Shaping a minibinder against an Alicyclobacillus UPF0102 protein

A lone tyrosine, part aromatic ring and part hydrogen-bonding group, stands out in the site we study on UPF0102 protein SAMN05421543_10720 from Alicyclobacillus. Around it, a helix and a strand present nonpolar side chains mixed with several arginines. All structures and outcomes here are computed, so read every change in binding as a prediction.

The target sequence is: MTRRALGRFGERFAAEYLERALGWRVERKNWRCRWGELDLVARTPSGVLVIVEVRTRRTDGYGAALESVTAGKRARLARLTRRLLADWTGPAPAVVRVDVIGLTVRGRRVVAMEHIRGAIESVCDE

The starting minibinder, 63 residues long, is: MSEEERRDREFGGYRLYFSSPEAYEEFLKAKSEFLEELSELMDSMTSEEFREFWRSFVEKYAR

A model of the two together, with the target as the first chain:
């Protein structure tokens, strides 16, 4: 499986988990603008808008635990989130946060999953 | 305080309790097998089948 195909598989698995296990609504997949892309944009049943960053790794790769999101990565996600909201045509979200889903994959199978809620809470600050 | 007895974990929207580290390790092995099986089957499942498959697994550990 190529790196791109692995990422697409991980994002699809994450989307199914959010919708089918958690009851969230996935409203955007691979949303893009000229500065980059967001993996998933979803809503909780209570109406919280959640940007979900999906990180997928192979079992034969380095590191078994999900690593912290770097300051540079946080800044990028915050900028993309602000752009998403500027173009938003749906109901205005009162609360916005960023979650991270880490997946460990062997072949085409998920063997571990972590869901870190609120990895970046102040994406609309400033 | 009996906080060492509380093995609170969250998985898939369910809160799970484990009475010992050994019980938690057994769950981790079962979870890995469950996730692997789910990833093989999810393309052939309806949303209702997916939800029931997930529920069936977590109910073994949730109370």
């Amino acid at each position: 499986m190529t790196r791109r195909a692995l990422g697409r598989f991980g994002e699809r698995f994450a989307a199914e988990y959010l919708e089918r296990a958690l009851g969230w609504r996935v409203e955007r997949k691979n949303w893009r603008c000229r500065w980059g892309e967001l993996d998933l944009v979803a809503r909780t049943p209570s109406g919280v808008l959640v940007i979900v960053e999906v990180r997928t790794r192979r079992t034969d790769g380095y590191g078994a635990a999900l690593e912290s999101v770097t300051a540079g990565k946080r800044a990028r996600l915050a900028r993309l989130t602000r752009r998403l909201l500027a173009d938003w045509t749906g109901p205005a979200p009162a609360v916005v946060r960023v979650d991270v889903i880490g997946l460990t994959v062997r072949g085409r199978r998920v063997v571990a999953m972590e869901h870190i809620r609120g990895a970046i809470e102040s994406v609309c600050d400033e | 305080m009996s906080e060492e007895e509380r093995r609170d974990r969250e998985f898939g929207g369910y809160r799970l309790y484990f009475s010992s580290p050994e019980a938690y390790e057994e769950f981790l092995k079962a979870k890995s097998e469950f996730l692997e099986e789910l990833s093989e089957l999810m393309d052939s499942m309806t949303s209702e089948e997916f939800r029931e498959f997930w529920r069936s697994f977590v109910e073994k550990y949730a109370r």

Each round mutates the incumbent, meaning the best design so far. Mutations always refer to binder residues.

Round 1 tries K31F and W54K. Once they are in place, the binder is predicted to bind far more loosely, and the starting design stays. K31, in helix 1, only grazes target M113, while W54, in helix 2, rests against target Y17, A21 and M113. The variant has no reliable modelled placement. A charged lysine plausibly suits that largely nonpolar patch poorly, though K31F may share the blame.

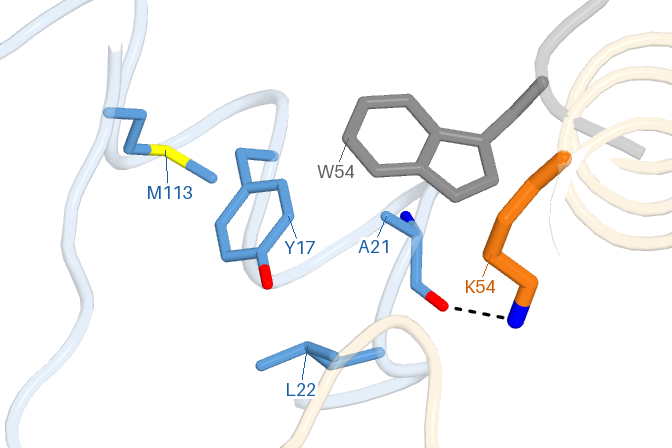
W54K beside target Y17, A21, L22 and M113, with the old side chain gray, the new one orange and target residues blue. Each close-up shows one of several predicted models, with close polar atoms joined by dashes; the discussion ignores those that don't recur across predictions.

Round 2 brings S32K and S39V. Put simply, the binder is expected to stick far less tightly, and both are dropped. These helix 1 serines hydrogen bond to the target strand's backbone, S32 at V111 and S39 at V110. The variant cannot be placed with confidence. Neither replacement has a hydroxyl, so losing those bonds is a likely cause.

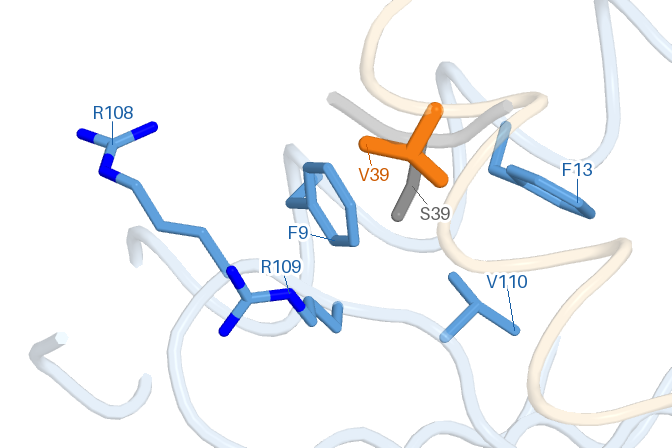
S39V among target F9, F13, R109 and V110.

Round 3 sets K31Q and S39T against the incumbent, and predicted binding is superior, so both are kept. Q31 gains a hydrogen bond to the backbone of target M113. T39 preserves the bond to target V110 and the contact with R109, and leans on F9 instead of F13. Nearby, target R20 trades its contacts with binder S47 for a bond to the backbone of binder M42. Threonine adds a methyl while keeping the hydroxyl, which may help, but either mutation could supply the gain.

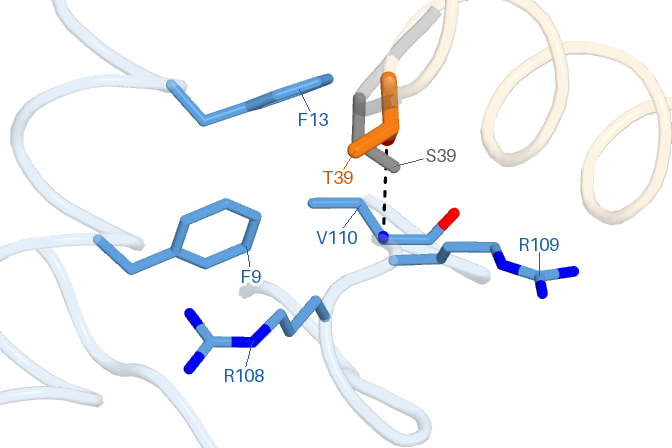
S39T among target F9, F13, R109 and V110.

Round 4 tests T46S. The computed guess is that binding is about unchanged, and the incumbent stays. In the loop between the binder's helices, T46 bonds to target R20 through its backbone, whereas S46 only brushes that arginine. Neither this bond nor the threonine methyl seems decisive.

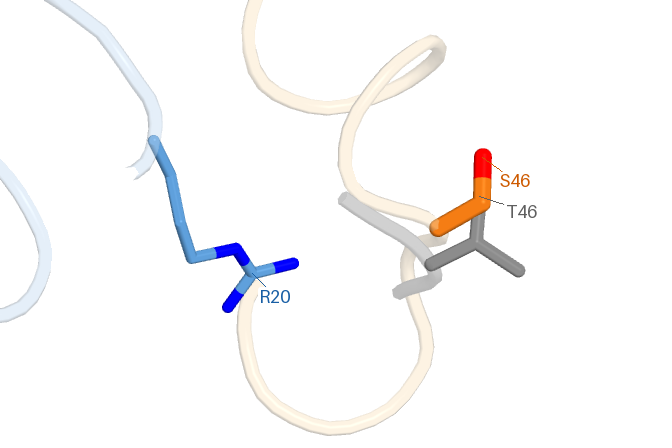
T46S next to target R20.

Round 5 tries Q31K and E40R. Once they are made, the binder is predicted to bind much as before, and neither is kept. K31 makes the same hydrogen bond to the backbone of target M113, so that bond does not require glutamine. In helix 1, E40 scarcely reaches target R109 in the incumbent, while R40 lies against it. Added contact may offset the repulsion between the two positive charges.

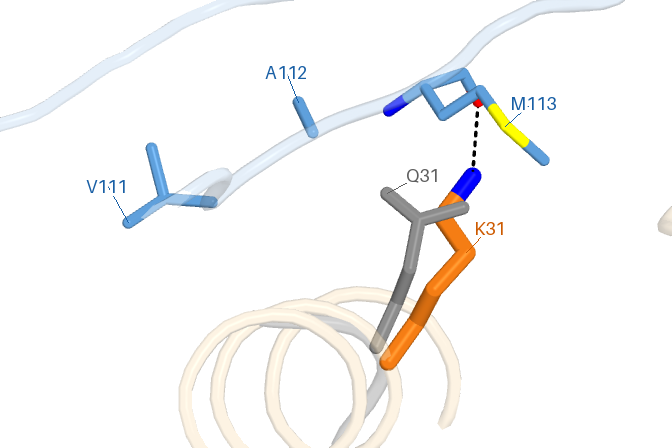
Q31K beside target V111, A112 and M113.

Round 6 brings E40D. Put simply, the modelled binder sticks more tightly, and this becomes the incumbent. Where glutamate made only glancing contact, D40 sits against target R109 and forms a salt bridge. Aspartate is one methylene shorter and probably holds its charge in a better position, with less flexibility to give up.

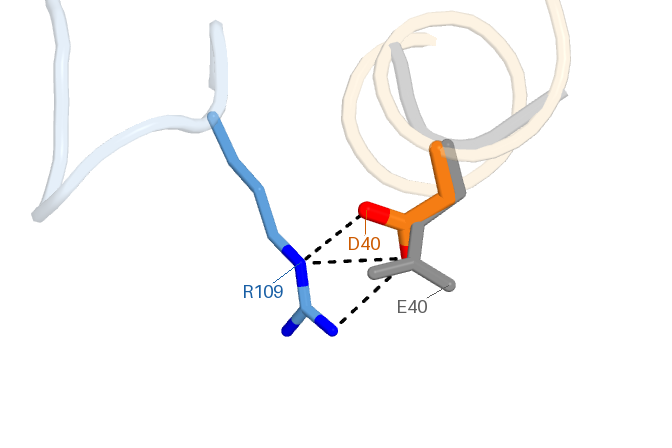
E40D next to target R109.

Round 7 compares the reversions T39S and D40E with the incumbent, and computed binding is inferior, so T39 and D40 remain. S39 still bonds to target V110 but loses its contact with F9, and binder E10 no longer lies against target R117. E40 keeps a salt bridge to target R109 in this model, so merely having that bridge does not account for the difference.

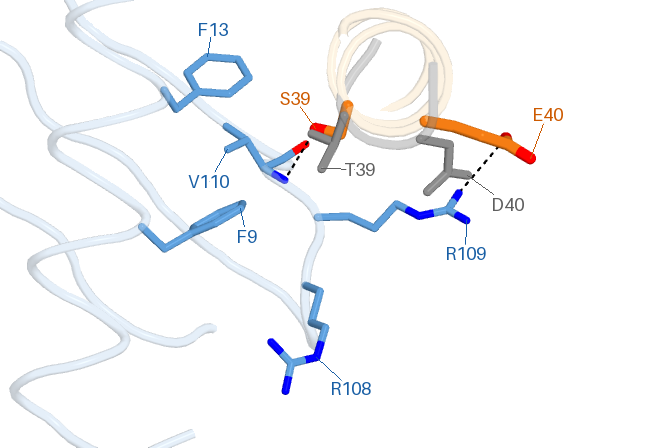
T39S and D40E with target F9, F13, R109 and V110.

Round 8 tests D43E and M45L. The prediction is that they weaken binding, and both are discarded. Either acid at position 43 pairs with target R12, and either loop residue at 45 bonds to target R20 through its backbone. The contacts do not explain the loss.

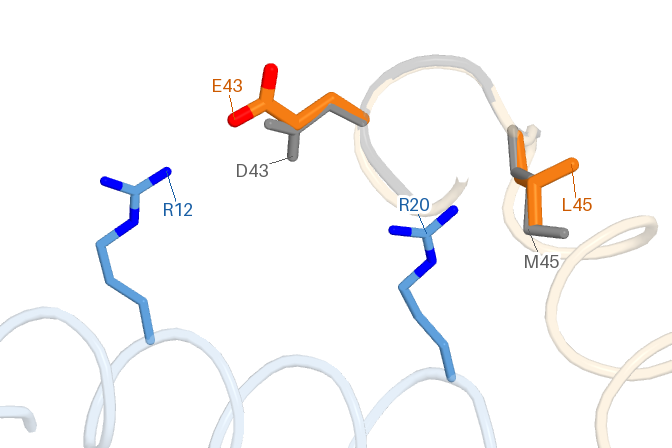
M45L and D43E with target R12 and R20.

Round 9 tries E36L and M42Y, both in helix 1. With these installed, predicted binding is far looser, and the incumbent stands. E36 forms a salt bridge with target R106, touches R109 and V111, and bonds backbone to backbone with V110. M42 fits against target F13 and E16. No dependable complex emerges for the variant. A rigid ring may not fit where flexible methionine does, but E36L could also contribute.

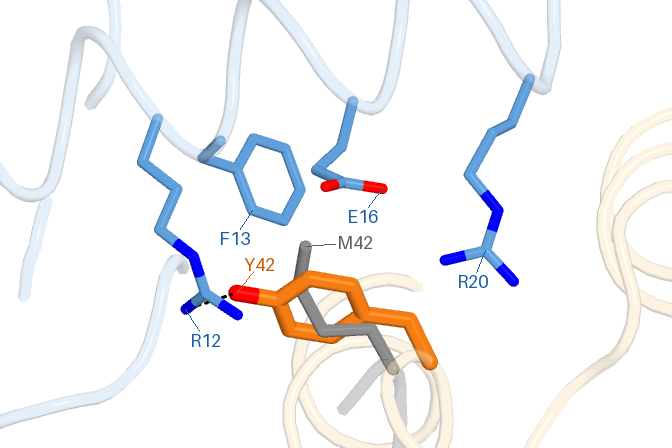
M42Y among target R12, F13, E16 and R20.

Round 10 brings Q31M and S47W. In short, the binder is expected to hold far less tightly, and neither is kept. In the current model Q31 only skims target V111, A112 and M113, and S47, in helix 2, skims target R20. The variant's placement is uncertain. Perhaps tryptophan is too bulky here, since light contact need not mean spare room.

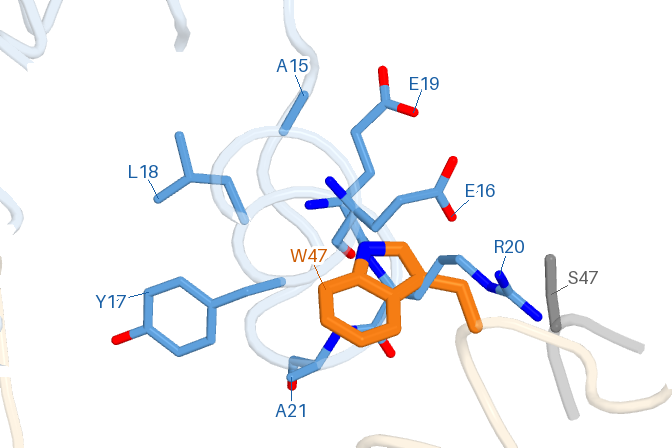
S47W, with the variant laid onto the earlier design's pose, near target E16, Y17, R20 and A21.

Round 11 sets G13I and L35H against the incumbent, and predicted binding is far inferior, so both are dropped. Binder G13, in a loop, lightly touches target Y17, L22 and R117. L35, in helix 1, lies along the target strand from V110 to M113. The variant finds no trustworthy position. Burying a polar histidine could be costly, as could forcing a branched residue into a glycine loop.

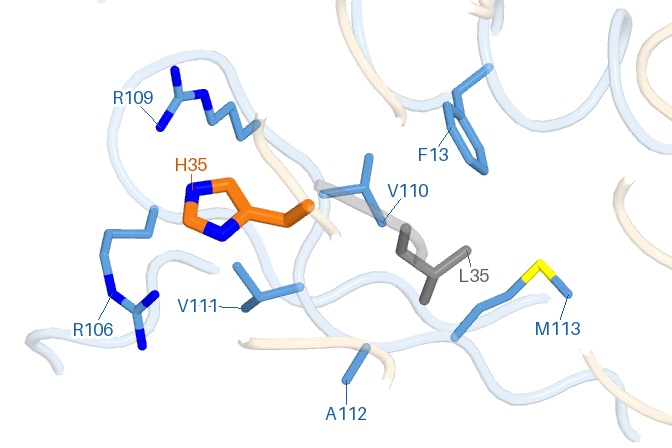
L35H, with the variant laid onto the earlier design's pose, near target F13 and V110 through M113.

Round 12 tests M42I. The modelled verdict is weaker binding, and M42 stays. Isoleucine keeps the contacts with target F13 and E16 and the backbone bond to R20, so the partners alone give no explanation. Its branched side chain may fit the surface, or the binder's helix, less comfortably.

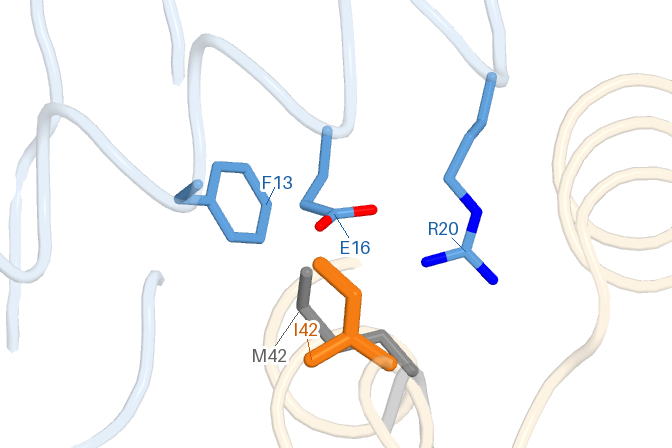
M42I beside target F13, E16 and R20.

Round 13 tries R6Y and S47T. Once they are in place, the binder is predicted to bind more tightly, and both carry forward. Position 6, in the binder's first strand, has no lasting target contact before or after, and position 47 only grazes target R20 either way. The contacts leave this gain unexplained.

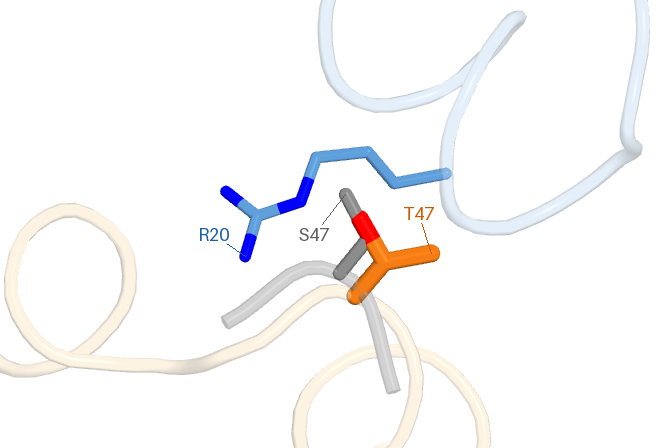
S47T next to target R20.

Round 14 brings T46S and W54V. Put simply, the binder is computed to stick more tightly, giving a new incumbent. S46 retains the backbone bond to target R20. V54 keeps contact with target A21 but gives up Y17 and M113. Target Y17 now meets binder F11 and F50 and hydrogen bonds to the backbone of binder G12, while binder S32 and L35 lose packing against target V111. Because T46S alone was neutral earlier, W54V is the likelier cause: a smaller, still nonpolar residue may let its neighbours close around the tyrosine.

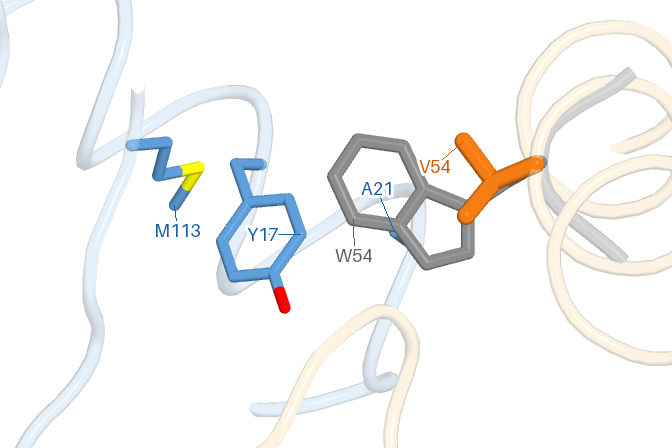
W54V beside target Y17, A21 and M113.

Round 15 weighs D8E and E10D against the incumbent, and predicted binding is superior, so both strand mutations are kept. Position 8 has no persistent target contact in either form. D10 still rests against target R117 but lacks the salt bridge that E10 made. The contacts offer no clear reason for the improvement.

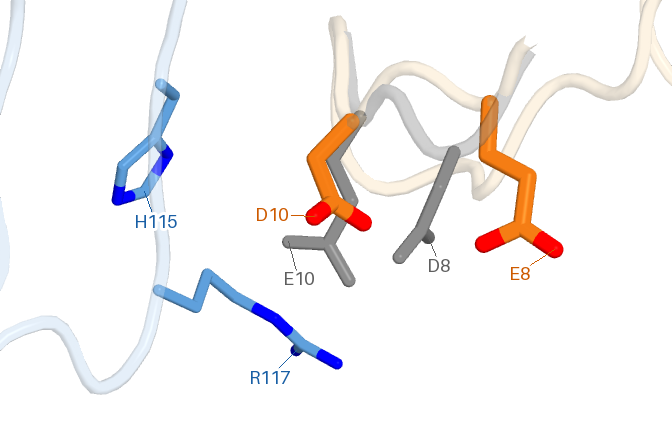
E10D and D8E with target H115 and R117.

Round 16 tests P21K and E36M. The expectation is that binding stays about the same, and neither is taken up. Position 21 makes no steady contact either way. M36 loses the salt bridge to target R106 but keeps the packing against R109 and V111 and the backbone bond to V110. Binder R9 also loses contact with target E114. The charge at position 36 appears dispensable, at least in this pairing.

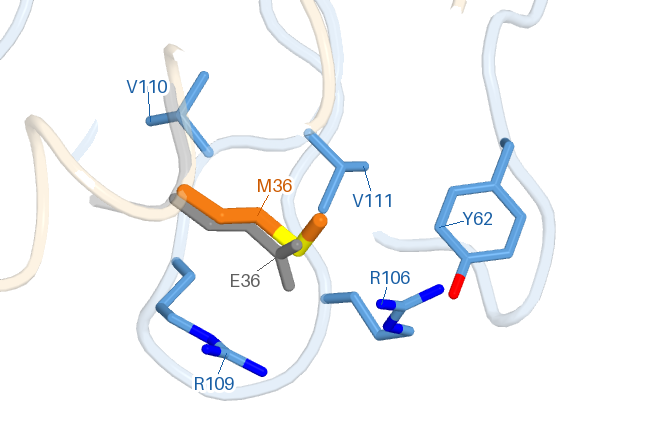
E36M among target R106, R109, V110 and V111.

Round 17 tries L35M and D40P. Once they are made, the binder is predicted to bind far more loosely, and the incumbent stays. M35 loses contact with target A112, and P40 cannot form the salt bridge to target R109. Binder L38, T39 and F50 lose their packing against target F13, F9 and Y17 respectively, and binder R15 approaches the like-charged target R117. Proline lacks the backbone NH that a helix needs, so distortion of helix 1 could explain such widespread changes, although its effect is not isolated.

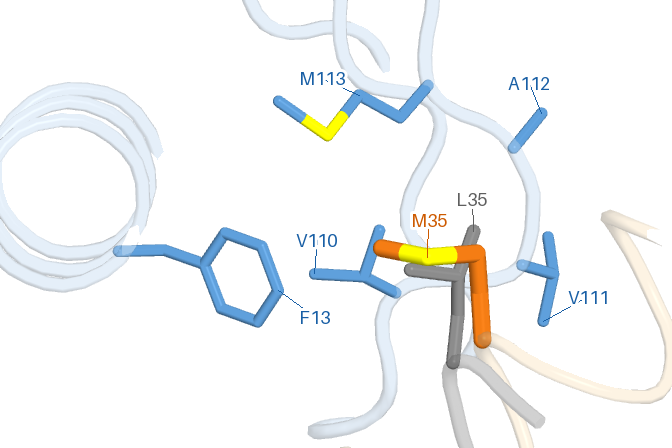
L35M beside target F13, V110, A112 and M113.

The best design overall comes from round 15 and is predicted to bind far better than the start, with a confidently modelled interface. It carries R6Y, D8E, E10D, K31Q, S39T, E40D, T46S, S47T and W54V.

Its sequence is: MSEEEYRERDFGGYRLYFSSPEAYEEFLKAQSEFLEELTDLMDSMSTEEFREFVRSFVEKYAR

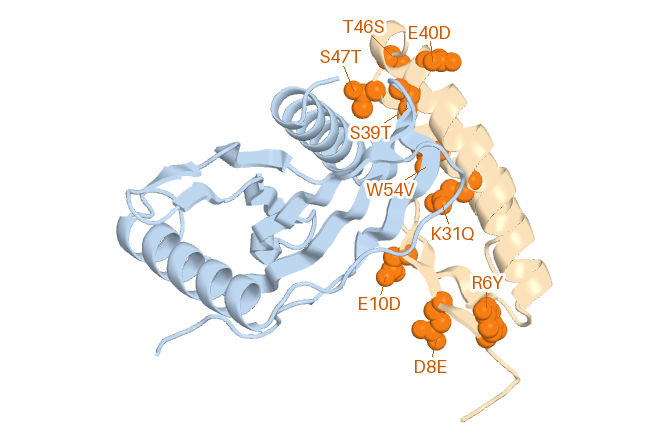
The whole final complex, with the target pale blue, the binder pale orange and side chains that differ from the start as orange spheres.

For this target, the predictions favor a binder whose helix 1 carries the interface. Nonpolar L35, L38 and M42 gather around target F13, with methionine preferred to isoleucine at 42. Small hydroxyl residues, S32 and T39, bond to the target strand's backbone. Short acids, D40 and D43, meet target R109 and R12, with the clearest evidence at 40, while position 36 seems to accept glutamate or methionine. Beyond that helix, the favored binder offers loop backbone to target R20, aromatic F11 and F50 to target Y17, and a small nonpolar residue at 54 to target A21.

The predictions argue against removing the hydroxyls at binder positions 32 and 39, and against histidine at 35, proline at 40, large rings at 42 or 47, lysine at 54 and a branched residue at 13. Each of these warnings comes from a pair of mutations, so none is established for one position alone.